Researcher: The target is the PH domain of Dok-7 from Takifugu rubripes: SVVVEGYARLRDGKKWKTRWLVLRKPSPVADCLLLLVFKDKSDKVQGNKERLSATLEELCGLEVGPWYEGVAFTLAILCLTQTTLLGFDSKEALLAWDARLRYSLG

The starting binder is a nanobody, numbered sequentially rather than by an antibody scheme: QWQLVESGGGLVQAGGSLRLSCTASGFTFSNYLMGWYRQTAGNEREWVAFIIPRGNTHYADSVKGRFTISRDNAKNTVYLQMNSLKPEDTAVYYCAATELSFGSELHWGQGTPVTVSS

Backbone model:
């Protein structure tokens, strides 16, 4: 089921890229997240294939962050083997995503 | 080209302290998440701690309150201060580095052994 979705900036290499992101659990009892990355909302709504997907396993933490590389509101999803850094245009969006993820992983 | 070199491991009595260091070269240290893992014989590596570029820290429950990770960007060095050591902390400790970027992989040092005697 979907934990949270919407536009956010994804740190990809040395650049922030705006994408429609879907974070979901593969099952109600899963201890991992599936991240689906779409170019835009219309691609997701029309059922087009995601640009990227990743399984975020062995989650170590969520870090609500201040400014990083030109983005004022960041959220890091920290796993044992990989990281995912998200950026938001508002503190409200950041806190909403953080709350949804913390509740789901909880 | 890039390199992570750990130091500071050794033998210490239970209740004692050690400070591990890891010096990095060949990459822009200030942009990297740095961390420590540990491994005992016959087991998978266990995450110990992370420090993100701006300085926030995260710890495994088994070390929280006893271990402190810190970084010195001027010296390209990350530290692990280990206090109140227990025999179960005996392991080879590995420095790790990754960018805060989608899909970035961890890079590893060669490890420094720590033995905590009872």
């Amino acid at each position: 089921s979907v934990v949270v979705e919407g536009y956010a900036r994804l740190r990809d290499g040395k650049k922030w890229k705006t994408r429609w992101l879907v974070l979901r659990k593969p099952s109600p009892v899963a201890d991992c997240l599936l991240l689906l990355v779409f170019k835009d909302k219309s691609d997701k709504v029309q059922g087009n294939k995601e640009r990227l997907s990743a399984t975020l396993e062995e989650l170590c933490g969520l870090e609500v962050g201040p400014w990083y590389e030109g983005v004022a509101f960041t959220l890091a999803i920290l796993c044992l083997t990989q990281t995912t850094l998200l950026g938001f245009d508002s503190k409200e969006a950041l806190l909403a995503w953080d709350a949804r993820l913390r509740y789901s992983l909880g | 080209q890039w390199q992570l070199v750990e130091s500071g491991g050794g033998l210490v009595q239970a209740g004692g302290s050690l400070r591990l260091s890891c010096t990095a070269s060949g990459f822009t240290f200030s942009n990297y998440l740095m961390g420590w893992y540990r491994q005992t014989a016959g087991n998978e590596r266990e995450w110990v701690a992370f420090i993100i570029p701006r300085g926030n820290t995260h710890y495994a429950d088994s070390v929280k309150g006893r271990f402190t990770i810190s970084r010195d960007n001027a010296k390209n060095t990350v530290y692990l201060q280990m206090n109140s050591l227990k025999p179960e902390d005996t392991a080879v400790y590995y420095c790790a580095a990754t960018e805060l970027s989608f899909g970035s992989e961890l890079h590893w040092g060669q490890g420094t052994p720590v033995t905590v005697s009872s």

Where does it sit?

Modeller: The structures and binding effects here are all computed, not measured. The binder's CDR3 reaches target strand residues including Leu10, Leu35 and Thr83. CDR2 lies against target Glu63, Pro66 and Leu78, while the framework meets Leu80 in a target loop.

Researcher: Does the F102G variant weaken or strengthen the association?

Modeller: It is predicted to weaken it. In CDR3, Phe102 nestles among target Leu10, Leu35, Leu52, Ala54 and Thr84. With glycine the binder cannot be placed reliably, probably because this largely hydrophobic patch loses its partner.

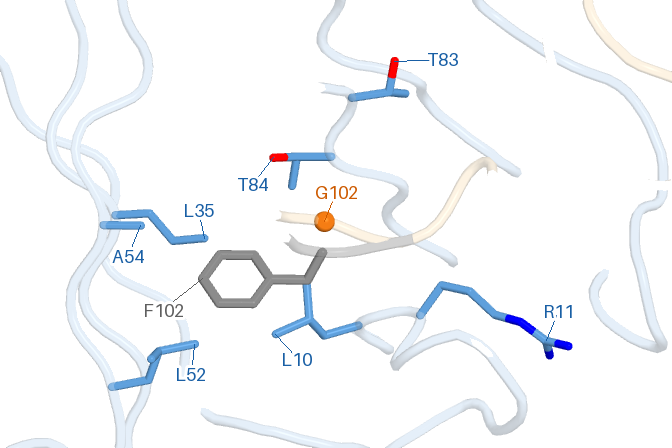
F102G near target Leu10, Leu35 and Leu52, with the old side chain gray, the new residue orange and the target blue. Here and below, any dashes link polar atoms that lie close in one sampled model; the text follows the consensus of the predictions, so the two can differ.

Researcher: What is the impact of H58Q on binding strength?

Modeller: Predicted strength is essentially unaffected, and the swap is not kept. His58 in CDR2 hydrogen-bonds to target Glu63 and touches Leu78. The variant's pose is too uncertain to show whether glutamine replaces either contact.

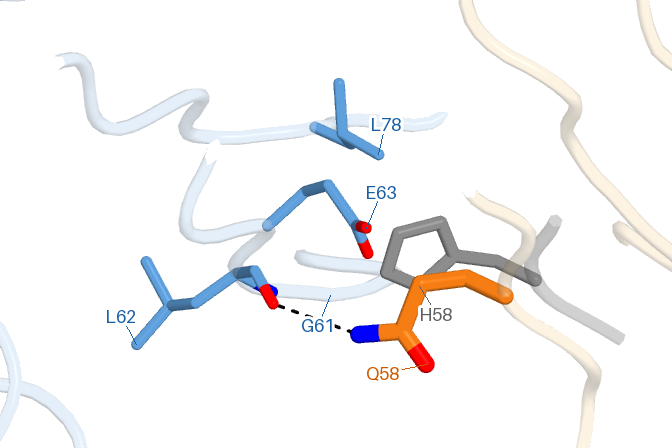
H58Q beside target Glu63 and Leu78.

Researcher: Does F50V do anything to binding at all?

Modeller: Yes, it weakens predicted binding. CDR2's Phe50 covers target Cys60 and Leu78. Valine yields no dependable pose and may be too short to reach that strand surface.

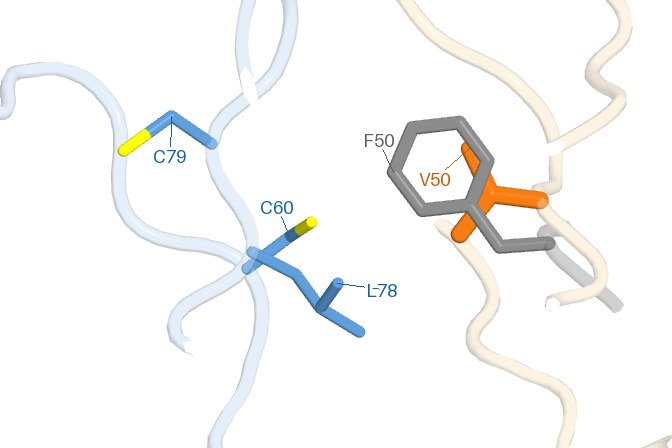
F50V with target Cys60 and Leu78.

Researcher: With F102D, would the complex be more or less stable?

Modeller: Less stable, as modelled, with no trustworthy placement. Aspartate puts a charge where the ring met the target's leucines. Together with the glycine result, this suggests a need for hydrophobic bulk.

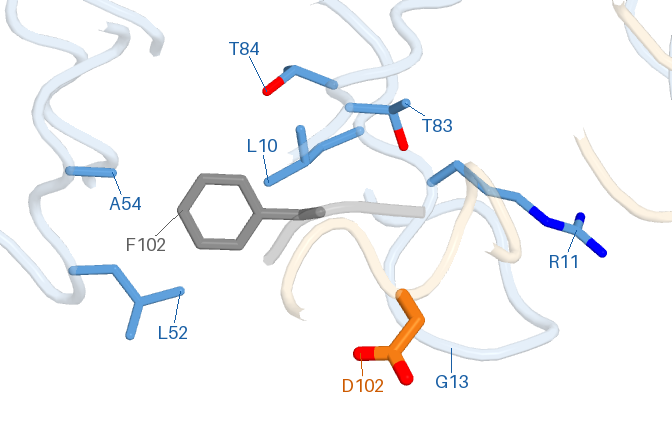
F102D laid onto the earlier pose, near target Leu10, Leu52 and Ala54.

Researcher: Briefly: H58L and binding?

Modeller: It improves predicted binding, making this the best design so far. Leucine stays against target Leu78 but gives up the hydrogen bond to Glu63, which also loses its packing with binder Ile52. A nonpolar side chain seems to be worth more here than that bond.

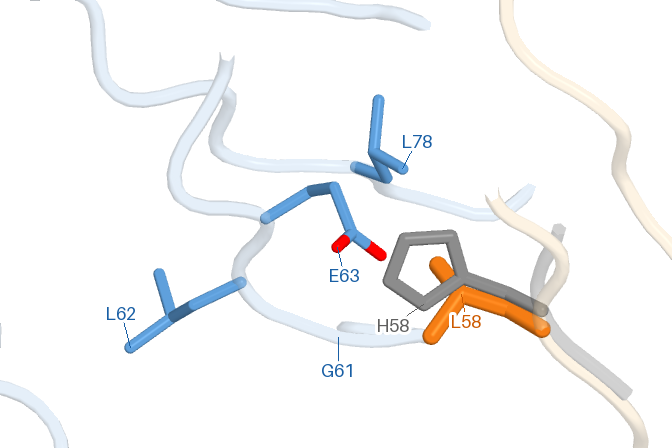
H58L beside target Glu63 and Leu78.

Researcher: On that background, does L33I weaken or strengthen the association?

Modeller: It weakens the modelled association. Leu33 in CDR1 rests against target Leu78, whereas isoleucine leaves the pose unresolved. Both are hydrophobic, so branching nearer the backbone may be the problem.

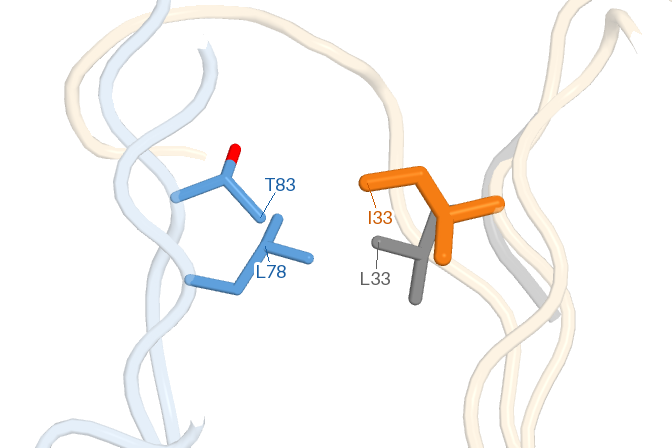
L33I near target Leu78 and Thr83.

Researcher: How does I52F affect binding strength?

Modeller: Predicted strength increases greatly, and the swap joins H58L. Ile52 in CDR2 only grazes target Glu63, while phenylalanine reaches Pro66, Tyr68 and Leu85, plausibly bridging a loop and a strand with its ring. Elsewhere, binder Arg54 gains a salt bridge to target Glu69, and binder Phe102 and Trp108 pick up target Val37 and Leu80 respectively. Binder Trp47 leaves target Cys60.

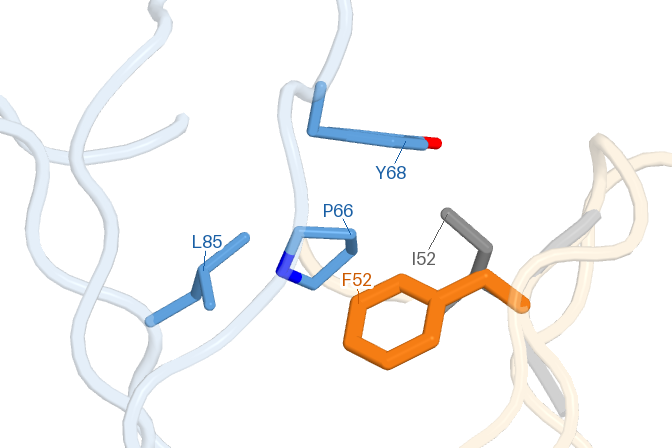
I52F with target Pro66, Tyr68 and Leu85, the old binder laid onto the new pose.

Researcher: Does L106F do anything to binding?

Modeller: Yes, it sharply weakens computed binding. CDR3's Leu106 lies against target Thr81, and their backbones hydrogen-bond. Phenylalanine spreads onto target Gln82 and Thr83 but loses that bond, and binder Phe52 loses target Tyr68. The ring may displace the binder, despite some new hydrogen bonds elsewhere.

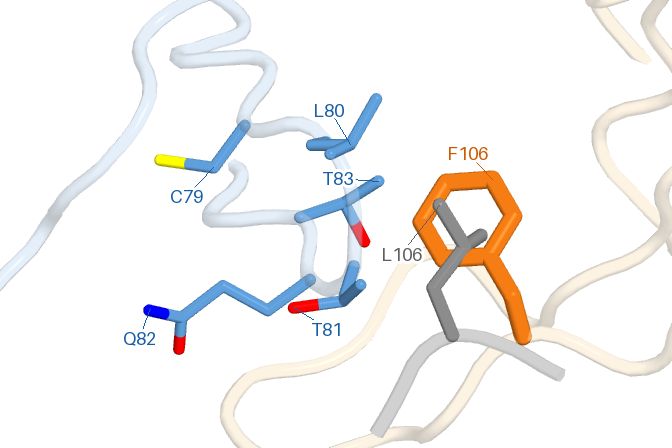
L106F beside target Thr81, Gln82 and Thr83.

Researcher: Would L58Q make the complex more or less stable?

Modeller: Far less stable, by prediction. Binder Leu58 now sits against target Gly65, and glutamine gives no reliable pose. This fits the earlier ranking: glutamine roughly matches histidine, and nonpolar leucine beats both.

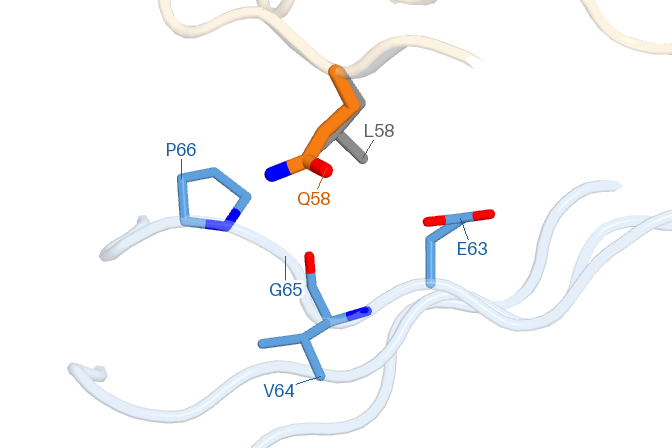
L58Q laid onto the earlier pose, near target Glu63 and Gly65.

Researcher: Briefly: E105R and binding?

Modeller: It impairs predicted binding. Either CDR3 side chain only skims target Thr81, so direct contacts do not explain it. The effect may travel along the loop: binder Phe102 gains other contacts but loses target Thr84 and its backbone bond to Arg11.

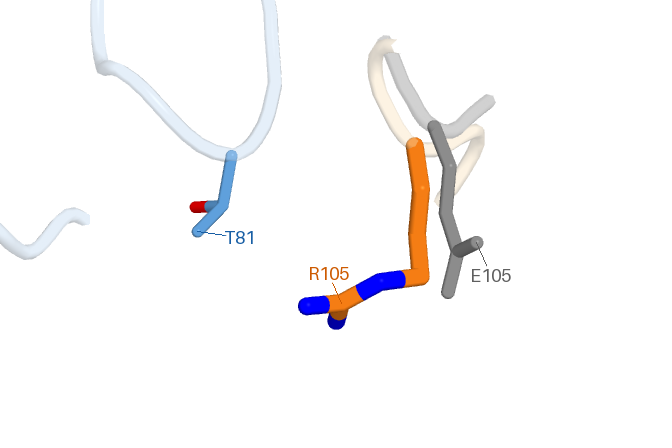
E105R near target Thr81.

Researcher: Does L100P weaken or strengthen the association?

Modeller: It is expected to weaken it greatly. Leu100 in CDR3 spans target Tyr68 and Leu85. Proline keeps only Tyr68, and binder Phe102 loses target Val37. Shorter reach and a constrained backbone could both contribute.

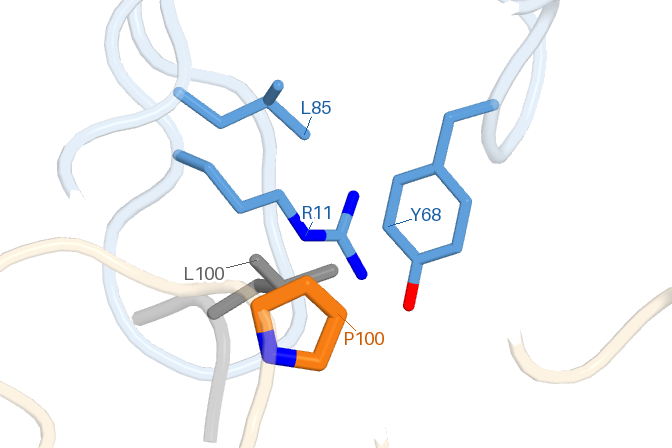
L100P with target Tyr68 and Leu85.

Researcher: What does N56L do to binding strength?

Modeller: Computed strength decreases steeply. CDR2's Asn56 leans on target Pro66, whereas leucine merely brushes Gly65. Binder Leu100 and Phe102 also lose target Leu85 and Val37 respectively. A compact polar residue apparently fits this loop better.

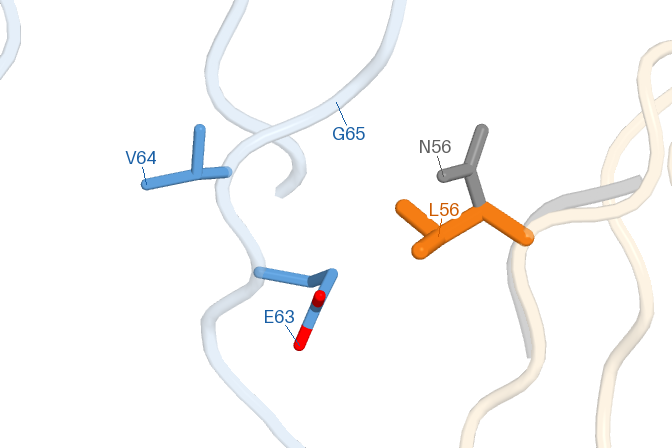
N56L near target Val64 and Gly65, the old binder laid onto the new pose.

Researcher: Does R54G change binding at all?

Modeller: Yes, it strengthens predicted binding and gives the best design so far. The salt bridge from CDR2 to target Glu69 disappears, and glycine hardly reaches Tyr68, so the contacts do not explain the gain. Glycine might ease the turn after binder Pro53.

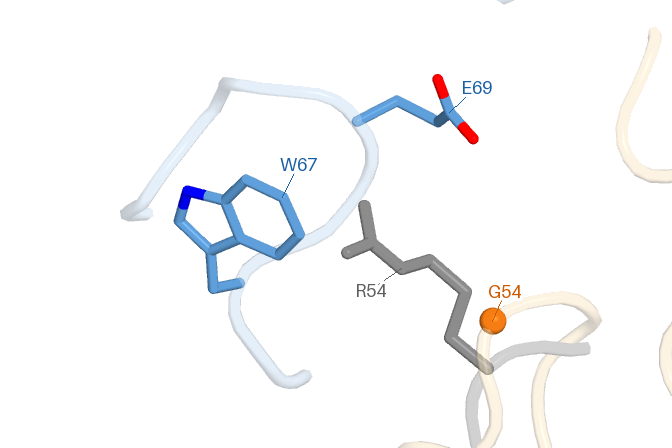
R54G near target Trp67 and Glu69.

Researcher: If L106F went into this glycine-bearing binder, would the complex be more or less stable?

Modeller: Much less stable again, as modelled. Phenylalanine adds target Gln82 and Thr83 and this time keeps the backbone bond to Thr81, so losing that bond cannot explain both results. Binder Phe102 loses target Val37 and Thr84, again suggesting that bulk here disturbs packing elsewhere.

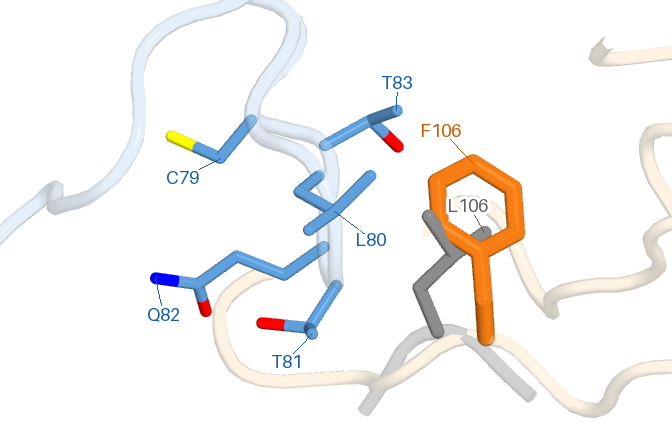
L106F beside target Leu80, Thr81, Gln82 and Thr83.

Researcher: Briefly: L100W and binding?

Modeller: It severely impairs predicted binding. Tryptophan lies against target Arg11, abandoning leucine's partners Tyr68 and Leu85. It is probably too large for the space leucine fills.

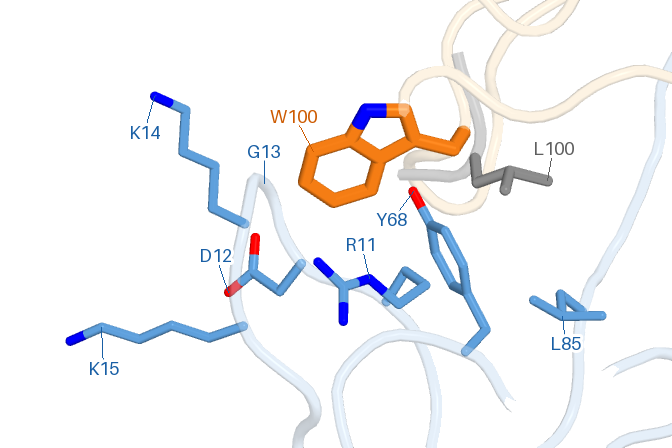
L100W with target Arg11, Tyr68 and Leu85.

Researcher: Does S104D weaken or strengthen the association?

Modeller: Neither, by prediction, so serine stays. Both residues sit at CDR3's fringe, scarcely meeting target Thr81 and Gln82, which may be why the charge is tolerated.

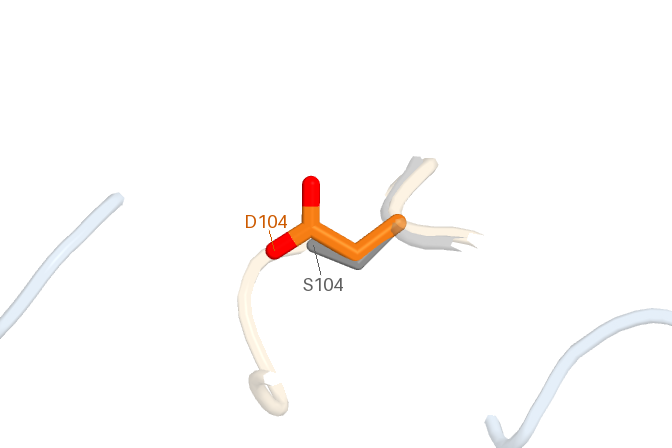
S104D, with no target residue close enough to draw.

Researcher: What is the impact of L106Q on binding strength?

Modeller: Predicted strength is about unchanged, and leucine stays. Glutamine keeps the contact and backbone bond with target Thr81, trading Leu80 packing for hydrogen bonds to Thr83 and the Cys79 backbone. A flexible polar chain seems to fit where a rigid ring does not.

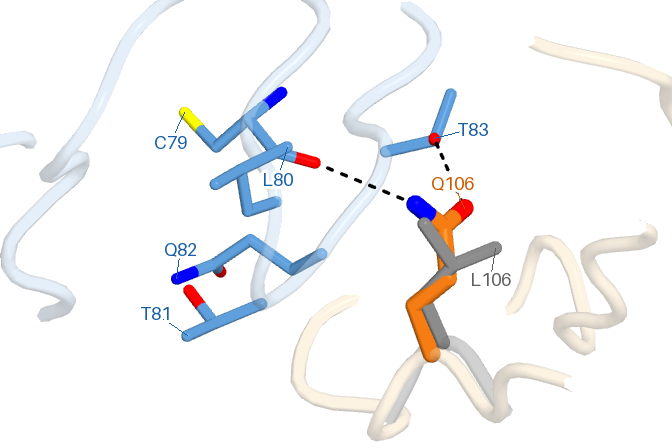
L106Q with target Cys79, Thr81 and Thr83.

Researcher: Does S101G do anything to binding?

Modeller: Yes, it weakens modelled binding. CDR3's Ser101 hydrogen-bonds to the backbone of target Gly13. Glycine instead bonds through its own backbone to target Thr83, and the pose shifts, costing binder Trp47 and Phe50 contacts while binder Asn31 gains some. The hydroxyl probably helps hold the loop in register.

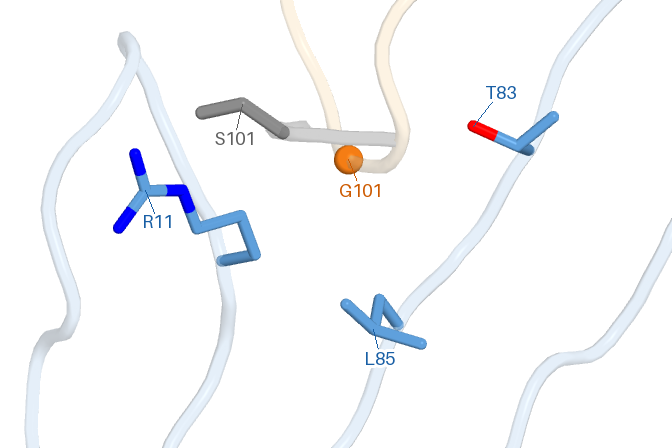
S101G near target Arg11 and Thr83, the old binder laid onto the new pose.

Researcher: Which design is best overall?

Modeller: The one carrying H58L, I52F and R54G, which has a confident pose and is predicted to bind far better than the start: QWQLVESGGGLVQAGGSLRLSCTASGFTFSNYLMGWYRQTAGNEREWVAFIFPGGNTLYADSVKGRFTISRDNAKNTVYLQMNSLKPEDTAVYYCAATELSFGSELHWGQGTPVTVSS

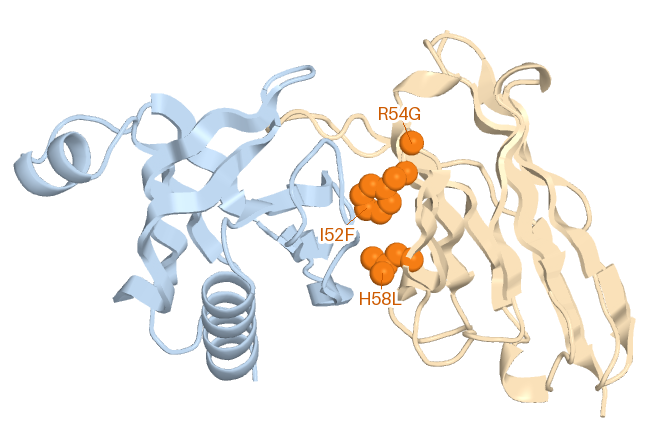
The final complex, with the target pale blue, the binder pale orange and side chains differing from the start as orange spheres.

Researcher: What does this target want from a binder?

Modeller: The predictions favor well-fitted hydrophobic side chains: binder Phe102 in the target's leucine-rich strand patch, binder Phe52 and Leu100 against target Tyr68 and Leu85, and binder Phe50 and Leu33 around target Leu78 and Thr83. Alongside them, the binder does best with nonpolar leucine at 58, small polar Asn56 and Ser101, and glycine rather than arginine at 54. Position 104 tolerates aspartate, and 106 accepts leucine or glutamine.

They disfavor removing the binder's rings at 50 or 102, adding rings at 100 or 106, and placing isoleucine at 33, leucine at 56 or arginine at 105. On this surface, a matching shape appears to matter more than an extra contact or salt bridge.